Stepwise replacements in an antibody Fv designed against a BON domain-containing protein

The target was a bacterial BON domain-containing protein.

Target sequence: MTTYPCCYEVRLDGRLDERWAGWFDGMTVTTDGDGTTTLRGPLVDQAALHGLLRRVHDLGLALVSVTRLDPGH

Starting Fv, with VH and VL each numbered sequentially: VH: EVQLVESGGGLVQPGGSLKLSCAASGFTIKSYNINWVRQAPGKGLEWVARININTLFDDTYYADSVKDRFTISRDDSKNTAYLQMNNLKTEDTAVYYCARENLEYPGALAYWGQGTLVTVSS VL: QTVVTQEPSLTVSPGGTVTLTCGSSTGADGDGHAANWVQQKPGQAPRGLIGSPDYRASGTPARFSGSLLGGKAALTLSGVQPEDEAEYYCLLTVPPTFVFGGGTKLTVL

All structures and binding effects were predicted by computation, and none was measured in an experiment.

Step 1 made the replacement VH Asn54Asp in CDR-H2, where the asparagine rested against target His57. Predicted binding was essentially unchanged, and the starting Fv remained the working design. The aspartate held no steady contact, while VL Asp29 gained packing against target Arg19. The asparagine's contact therefore seemed to contribute little.

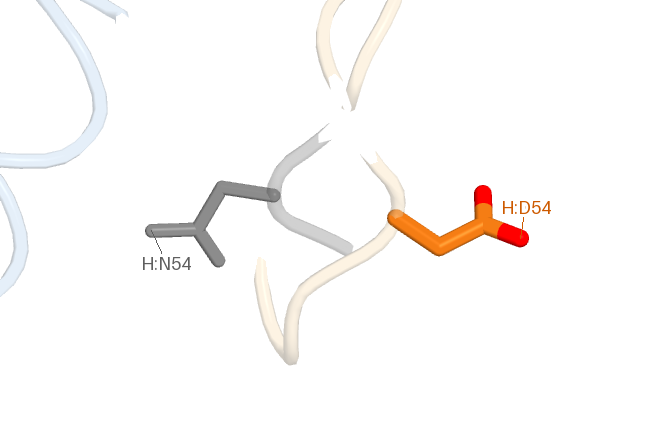
VH Asn54Asp, with the earlier binder overlaid on the new pose, the old side chain gray and the new one orange; target residues, blue in other close-ups, are too distant to appear. Only one of the repeated predictions is pictured each time, with dashes for its possible hydrogen bonds; the discussion ignores those that don't recur across predictions.

Step 2 introduced VH Ile53Phe, also in CDR-H2, at a residue that only grazed target Gly60 and Ala62. The predicted effect was positive, and the variant became the working design. The phenylalanine lay against target Leu61 and Ala62, suggesting that its larger ring covered a nonpolar patch that the branched isoleucine could scarcely reach.

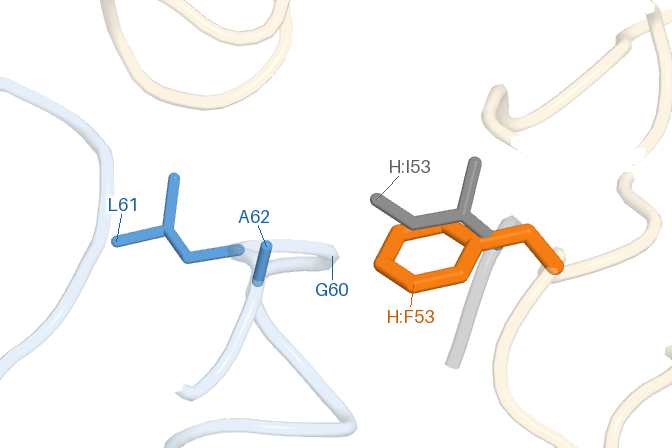
VH Ile53Phe beside target Gly60, Leu61 and Ala62.

Step 3 combined VH Asp59Leu, Leu103Thr and Pro106Val with VL Pro96Tyr. VH Asp59 had no stable contact, and VH Leu103 brushed target Asp13, Gly14, Gly60 and Leu61. VH Pro106 sat against target Leu16 and Trp20, and VL Pro96 against target Asp58. The variant was expected to be a weaker binder and was set aside. The new leucine met target Arg54 and His57, the valine met target Trp20, Leu59 and Leu61, and the other two positions kept their partners. Despite gains elsewhere, VH Phe57 lost target Leu53 and Arg54, and VH Asn52 lost a hydrogen bond to target His57. This disturbance of CDR-H2 may have outweighed the gains.

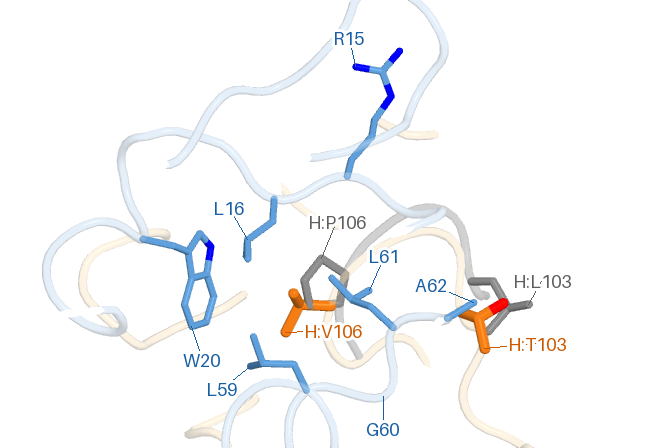
VH Pro106Val and Leu103Thr among target residues including Leu16, Trp20, Leu59 and Leu61.

In step 4, VL His33Gln altered a CDR-L1 residue in marginal contact with target Trp20. The predicted effect was negative, so the histidine stayed. Glutamine touched the tryptophan just as lightly, and VH Pro106 gained contact with target Leu59. These contacts did not explain the decline.

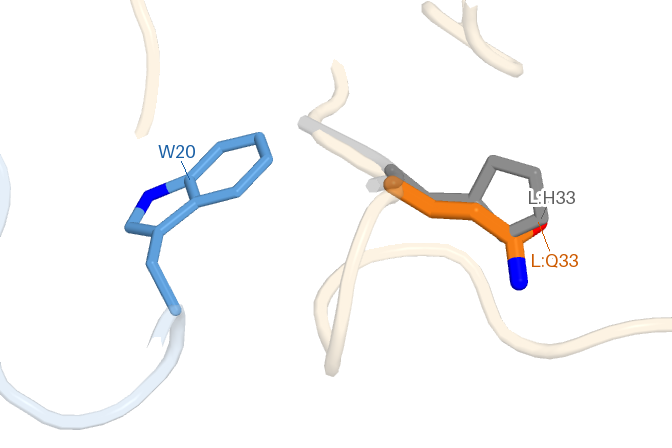
VL His33Gln near target Trp20.

Step 5 tested VL Asp31Asn, where the aspartate skimmed target Arg19, Gly22 and Trp23. No appreciable change in binding was predicted, and the working design was retained. Asparagine made the same faint contacts, implying that the negative charge mattered little despite the nearby arginine.

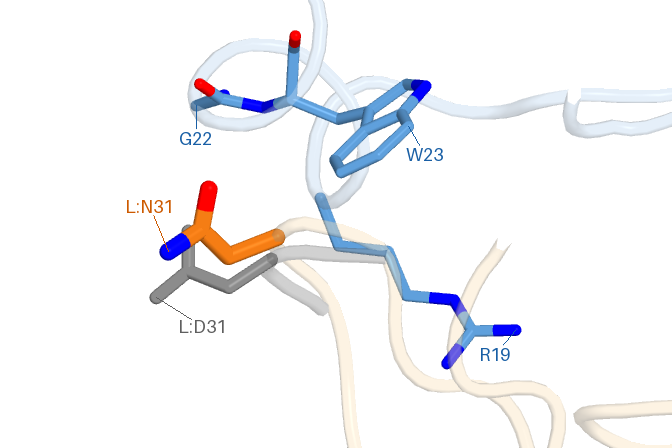
VL Asp31Asn with target Arg19, Gly22 and Trp23.

Step 6 joined VH Arg50Lys and Phe57Tyr with VL Gly30Ala and Asp31Lys. VH Arg50 hydrogen-bonded to the backbone of target Asp58, and VH Phe57 lay across target Leu53, Arg54 and His57. Both VL residues lightly touched target Arg19, with the aspartate also near Gly22 and Trp23. A much weaker binder was expected, and the set was discarded. No reliable pose emerged, which left the cause open. Lysine may have lacked the reach and hydrogen-bonding geometry of arginine, or the added hydroxyl may have fitted poorly against the target helix.

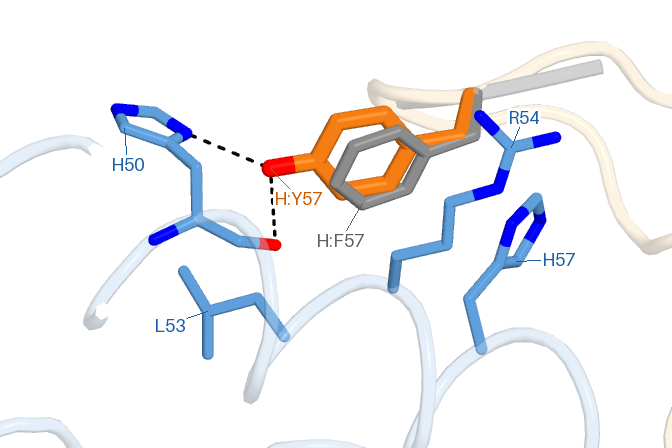
VH Phe57Tyr with target His50, Leu53, Arg54 and His57.

Step 7 made VL Gly32Ser at a glycine just within reach of target Trp20 and Trp23. Its predicted effect was negative, and it was not adopted. The serine had no persistent target contact, although VH Tyr61 gained a hydrogen bond to target Asp58. Glycine permits backbone angles that other residues disfavor, so serine may have altered the shape of CDR-L1.

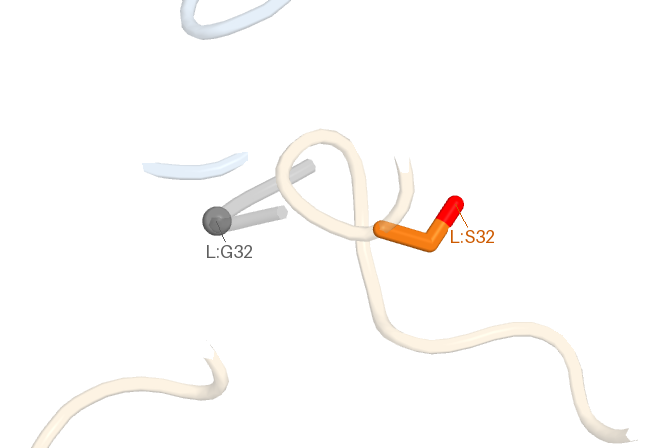
VL Gly32Ser, with the earlier binder overlaid on the new pose and no target residue near enough to be drawn.

Step 8 comprised VH Phe57His, Glu101Leu and Glu104Gln. The phenylalanine covered target Leu53, Arg54 and His57, while in CDR-H3, Glu101 grazed target Leu59 and Glu104 shared a backbone-to-backbone hydrogen bond with target Arg15. The predicted effect was strongly negative, and the working design stood. The complex could not be modelled with confidence. Placing a smaller, more polar ring on the helix was one plausible cause, but it could not be separated from the removal of two charges.

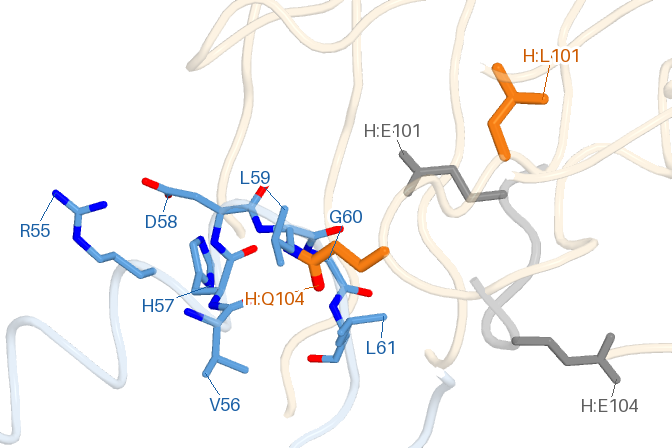
VH Glu104Gln and Glu101Leu overlaid on the earlier design's pose, with target residues Arg55 through Leu61.

Step 9 brought together VH Asn33Thr and Glu104Tyr with VL Asp31Asn and Ala34Gln. VH Asn33 brushed target Gly60, and VH Glu104 made its backbone bond to target Arg15. VL Asp31 skimmed target Arg19, Gly22 and Trp23, and VL Ala34 rested on target Trp20. This variant was expected to be a stronger binder, and all four replacements were carried forward.

The tyrosine kept the backbone bond and added packing against target Asp13 and Gly14. The glutamine stayed on target Trp20, the asparagine remained peripheral, and the threonine had no steady contact. Elsewhere, VH Phe53 gained target Gly60 and VH Tyr105 gained target Arg15, whereas VH Pro106 lost target Trp20. Exchanging a carboxylate for an aromatic ring near the acidic target Asp13 may have helped, though that replacement was not tested alone.

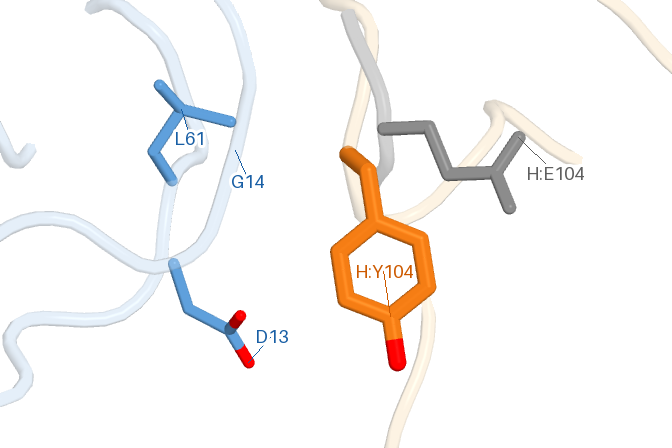
VH Glu104Tyr with target Asp13, Gly14 and Leu61.

Step 10 made VL Gln34Leu at the residue lying on target Trp20. The predicted effect was negative, and glutamine was kept. Leucine still met the tryptophan, but VL Pro53 lost its packing against target Leu16. Greater hydrophobicity appeared insufficient here, perhaps because the branched side chain shifted the neighboring CDR-L2.

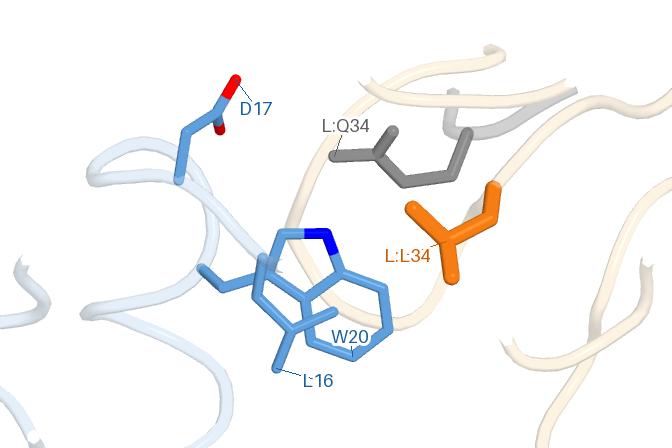
VL Gln34Leu with target Leu16, Asp17 and Trp20.

Step 11 combined VH Asp59Lys with VL His33Lys, Gln34Thr and Pro96Asn. The aspartate lightly touched target His57, and the histidine by then both packed against and hydrogen-bonded to target Arg19. The glutamine contacted target Trp20, and the proline target Asp58. Expected to be a far weaker binder, the variant was dropped. It gave no trustworthy pose, so repulsion between the new lysines and target arginines remained only a possibility.

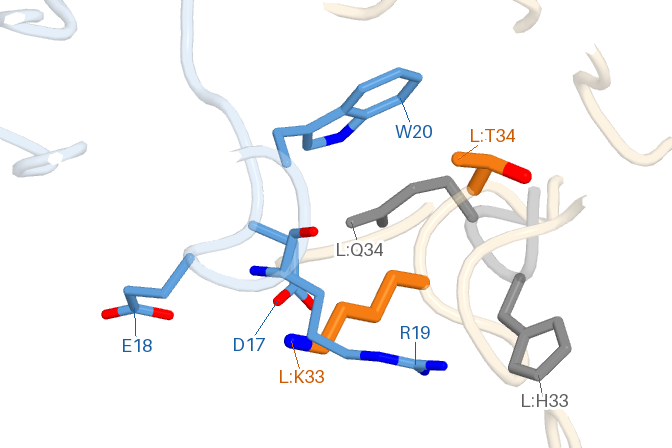
VL Gln34Thr and His33Lys overlaid on the earlier design's pose, with target Asp17, Glu18, Arg19 and Trp20.

In step 12, VL Pro95Phe changed a CDR-L3 residue nestled against target Trp20, Trp23 and Leu59. A weaker binder was expected, and the proline stayed. Phenylalanine kept these partners and added target Asp58, while VL Pro53 reached target Asp17. The contacts offered no explanation, although the loop may have depended on proline's rigidity.

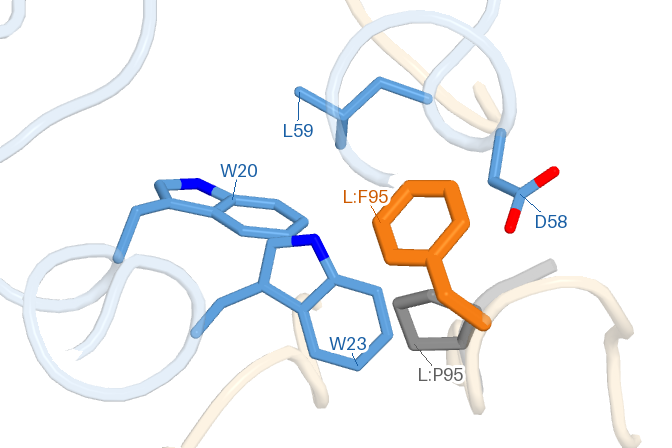
VL Pro95Phe with target Trp20, Trp23, Asp58 and Leu59.

Step 13 introduced VH Phe57Gln with VL His33Trp and Pro96Lys. The phenylalanine spanned target Leu53, Arg54 and His57, the histidine engaged target Arg19, and the proline lay on target Asp58. The predicted effect was large and negative, and none was kept. Glutamine made a backbone hydrogen bond with target Arg54 in place of the ring's packing. Tryptophan touched target Arg19 without the former hydrogen bond, and lysine remained on target Asp58. Every variant lacking VH Phe57 had fared very poorly, which suggested that the ring mattered, although each carried other replacements.

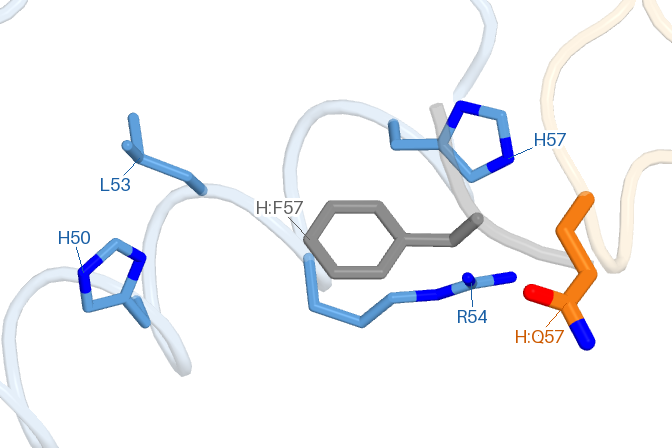
VH Phe57Gln with target His50, Leu53, Arg54 and His57.

Step 14 tested VH Phe53Met with VL Asn31Ser, Pro53Gln and Pro96Leu. The phenylalanine covered target Gly60, Leu61 and Ala62, and the asparagine grazed target Arg19, Trp20, Gly22 and Trp23. VL Pro53 rested on target Arg15 and Leu16, and VL Pro96 on target Asp58. The result was expected to be a much weaker binder, leaving the working design in place. Its pose was too uncertain to interpret. Losing a flat ring and two loop-stiffening prolines could each have contributed.

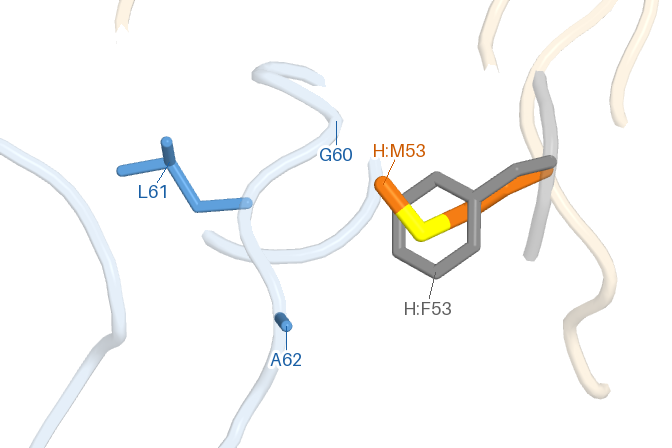
VH Phe53Met with target Gly60, Leu61 and Ala62.

Step 15 made VH Gly107Met together with VL Asp29Gly and Ala57Leu, all at positions then lacking steady target contact. The predicted effect was positive, and all three entered the working design. Methionine settled against target Leu59, the glycine brushed target Arg19, and the leucine made no lasting contact. VH Pro106 regained target Trp20, VH Asn52 again packed against target His57, and VL Gln34 hydrogen-bonded to the backbone of target Arg19. Some contacts lapsed, including that of VH Tyr104 with target Asp13. Covering the hydrophobic target Leu59 was a plausible benefit, but methionine's share was not isolated.

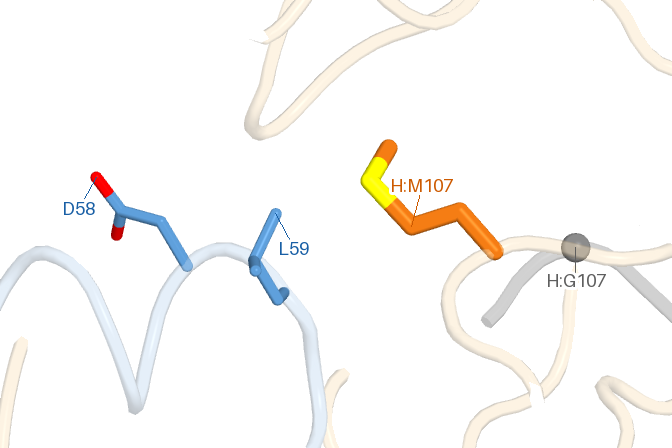
VH Gly107Met with target Asp58 and Leu59.

Step 16 introduced VH Pro106His, where the proline fitted among target Leu16, Trp20 and Leu61. The predicted effect was sharply negative, and proline was retained. Histidine kept target Leu61 and hydrogen-bonded to the backbone of target Gly60, but lost the other two partners. VH Asn52 lost a hydrogen bond to target His57, and target Arg19 lost both its hydrogen bond with VL Gln34 and its salt bridge with VL Asp54. This hydrophobic site probably suited proline's compact ring, since the valine in step 3 had also lost target Leu16.

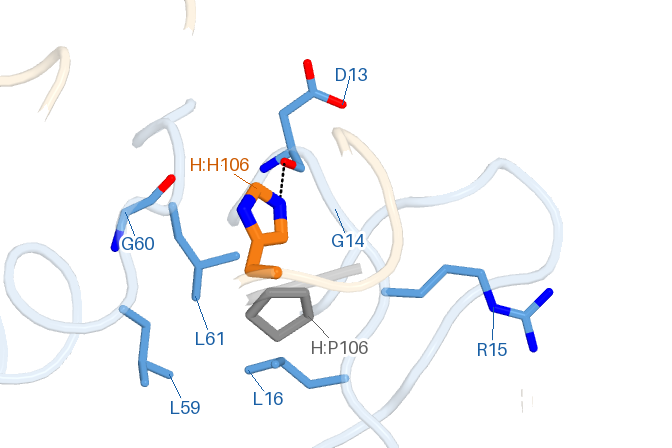
VH Pro106His with target residues Asp13 through Leu16 and Leu59 through Leu61.

Step 17 combined VH Asn54Tyr and Tyr105Phe with VL Ser52Tyr. The asparagine lay against target His57 and the tyrosine against target Arg15, while the serine grazed target Trp20. The variant was expected to be a weaker binder and was not adopted. VH Tyr54 packed against target His57 and made backbone-mediated hydrogen bonds with it and with target Leu61. VH Phe105 kept target Arg15, and VL Tyr52 rested on target Trp20. However, VH Asp58 lost its salt bridge to target Arg54, and both VH Asp58 and VH Tyr61 lost hydrogen bonds to target His57. The added bulk may thus have displaced more valuable polar interactions.

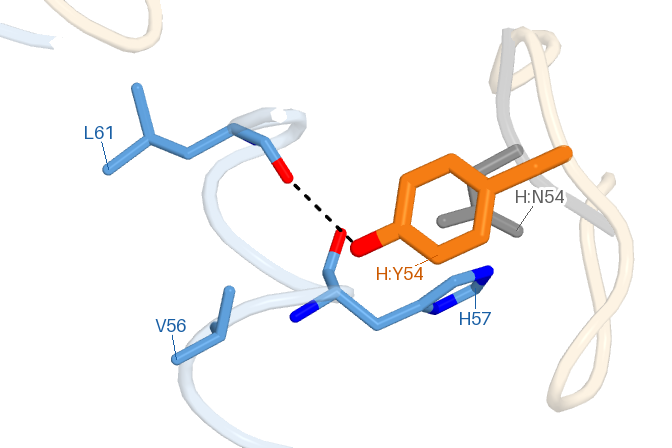
VH Asn54Tyr with target Val56, His57 and Leu61.

The best design overall came from step 15. It carried VH Asn33Thr, Ile53Phe, Glu104Tyr and Gly107Met, and VL Asp29Gly, Asp31Asn, Ala34Gln and Ala57Leu. It was expected to be a far stronger binder than the starting Fv, and its interface was modelled with moderate confidence.

Final sequence: VH: EVQLVESGGGLVQPGGSLKLSCAASGFTIKSYTINWVRQAPGKGLEWVARINFNTLFDDTYYADSVKDRFTISRDDSKNTAYLQMNNLKTEDTAVYYCARENLYYPMALAYWGQGTLVTVSS VL: QTVVTQEPSLTVSPGGTVTLTCGSSTGAGGNGHQANWVQQKPGQAPRGLIGSPDYRLSGTPARFSGSLLGGKAALTLSGVQPEDEAEYYCLLTVPPTFVFGGGTKLTVL

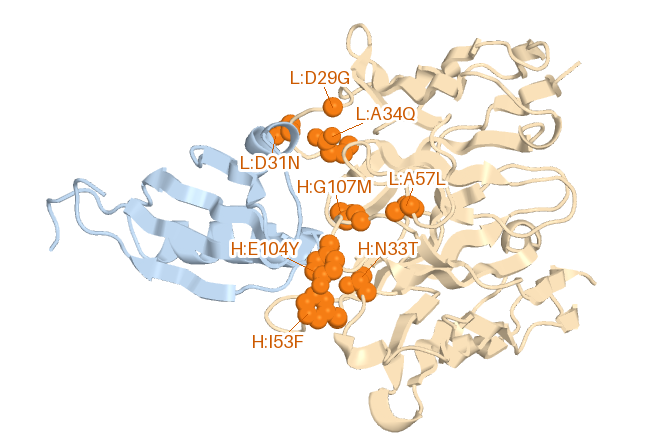
The final complex, with the target pale blue, the binder pale orange and side chains that differ from the start shown as orange spheres.

Overall, the predictions favored well-fitted nonpolar side chains supported by polar contacts. The clearest cases were an aromatic ring at VH 53, over target Gly60 to Ala62, and a compact proline at VH 106, among target Leu16, Trp20 and Leu61. Combined replacements gave less direct support for VH Phe57 on the target helix, VH Met107 on target Leu59, and VH Tyr104, whose backbone paired with target Arg15. In the favored model, VH Arg50 bonded to the backbone of target Asp58 and Leu59, and VH Asn52 and Tyr61 bonded to target His57. The acidic VH Asp58 and VL Asp54 paired with target Arg54 and Arg19, respectively.

Around target Arg19, Trp20 and Trp23, the predictions preferred VL Gly32 to serine, His33 to glutamine, Gln34 to leucine and Pro95 to phenylalanine. They also disfavored every combination that removed VL Pro96 from beside target Asp58. The changes they argued against were chiefly replacing interface prolines, trading hydrophobic packing for an isolated hydrogen bond, and adding bulk at the expense of the polar network around target His57.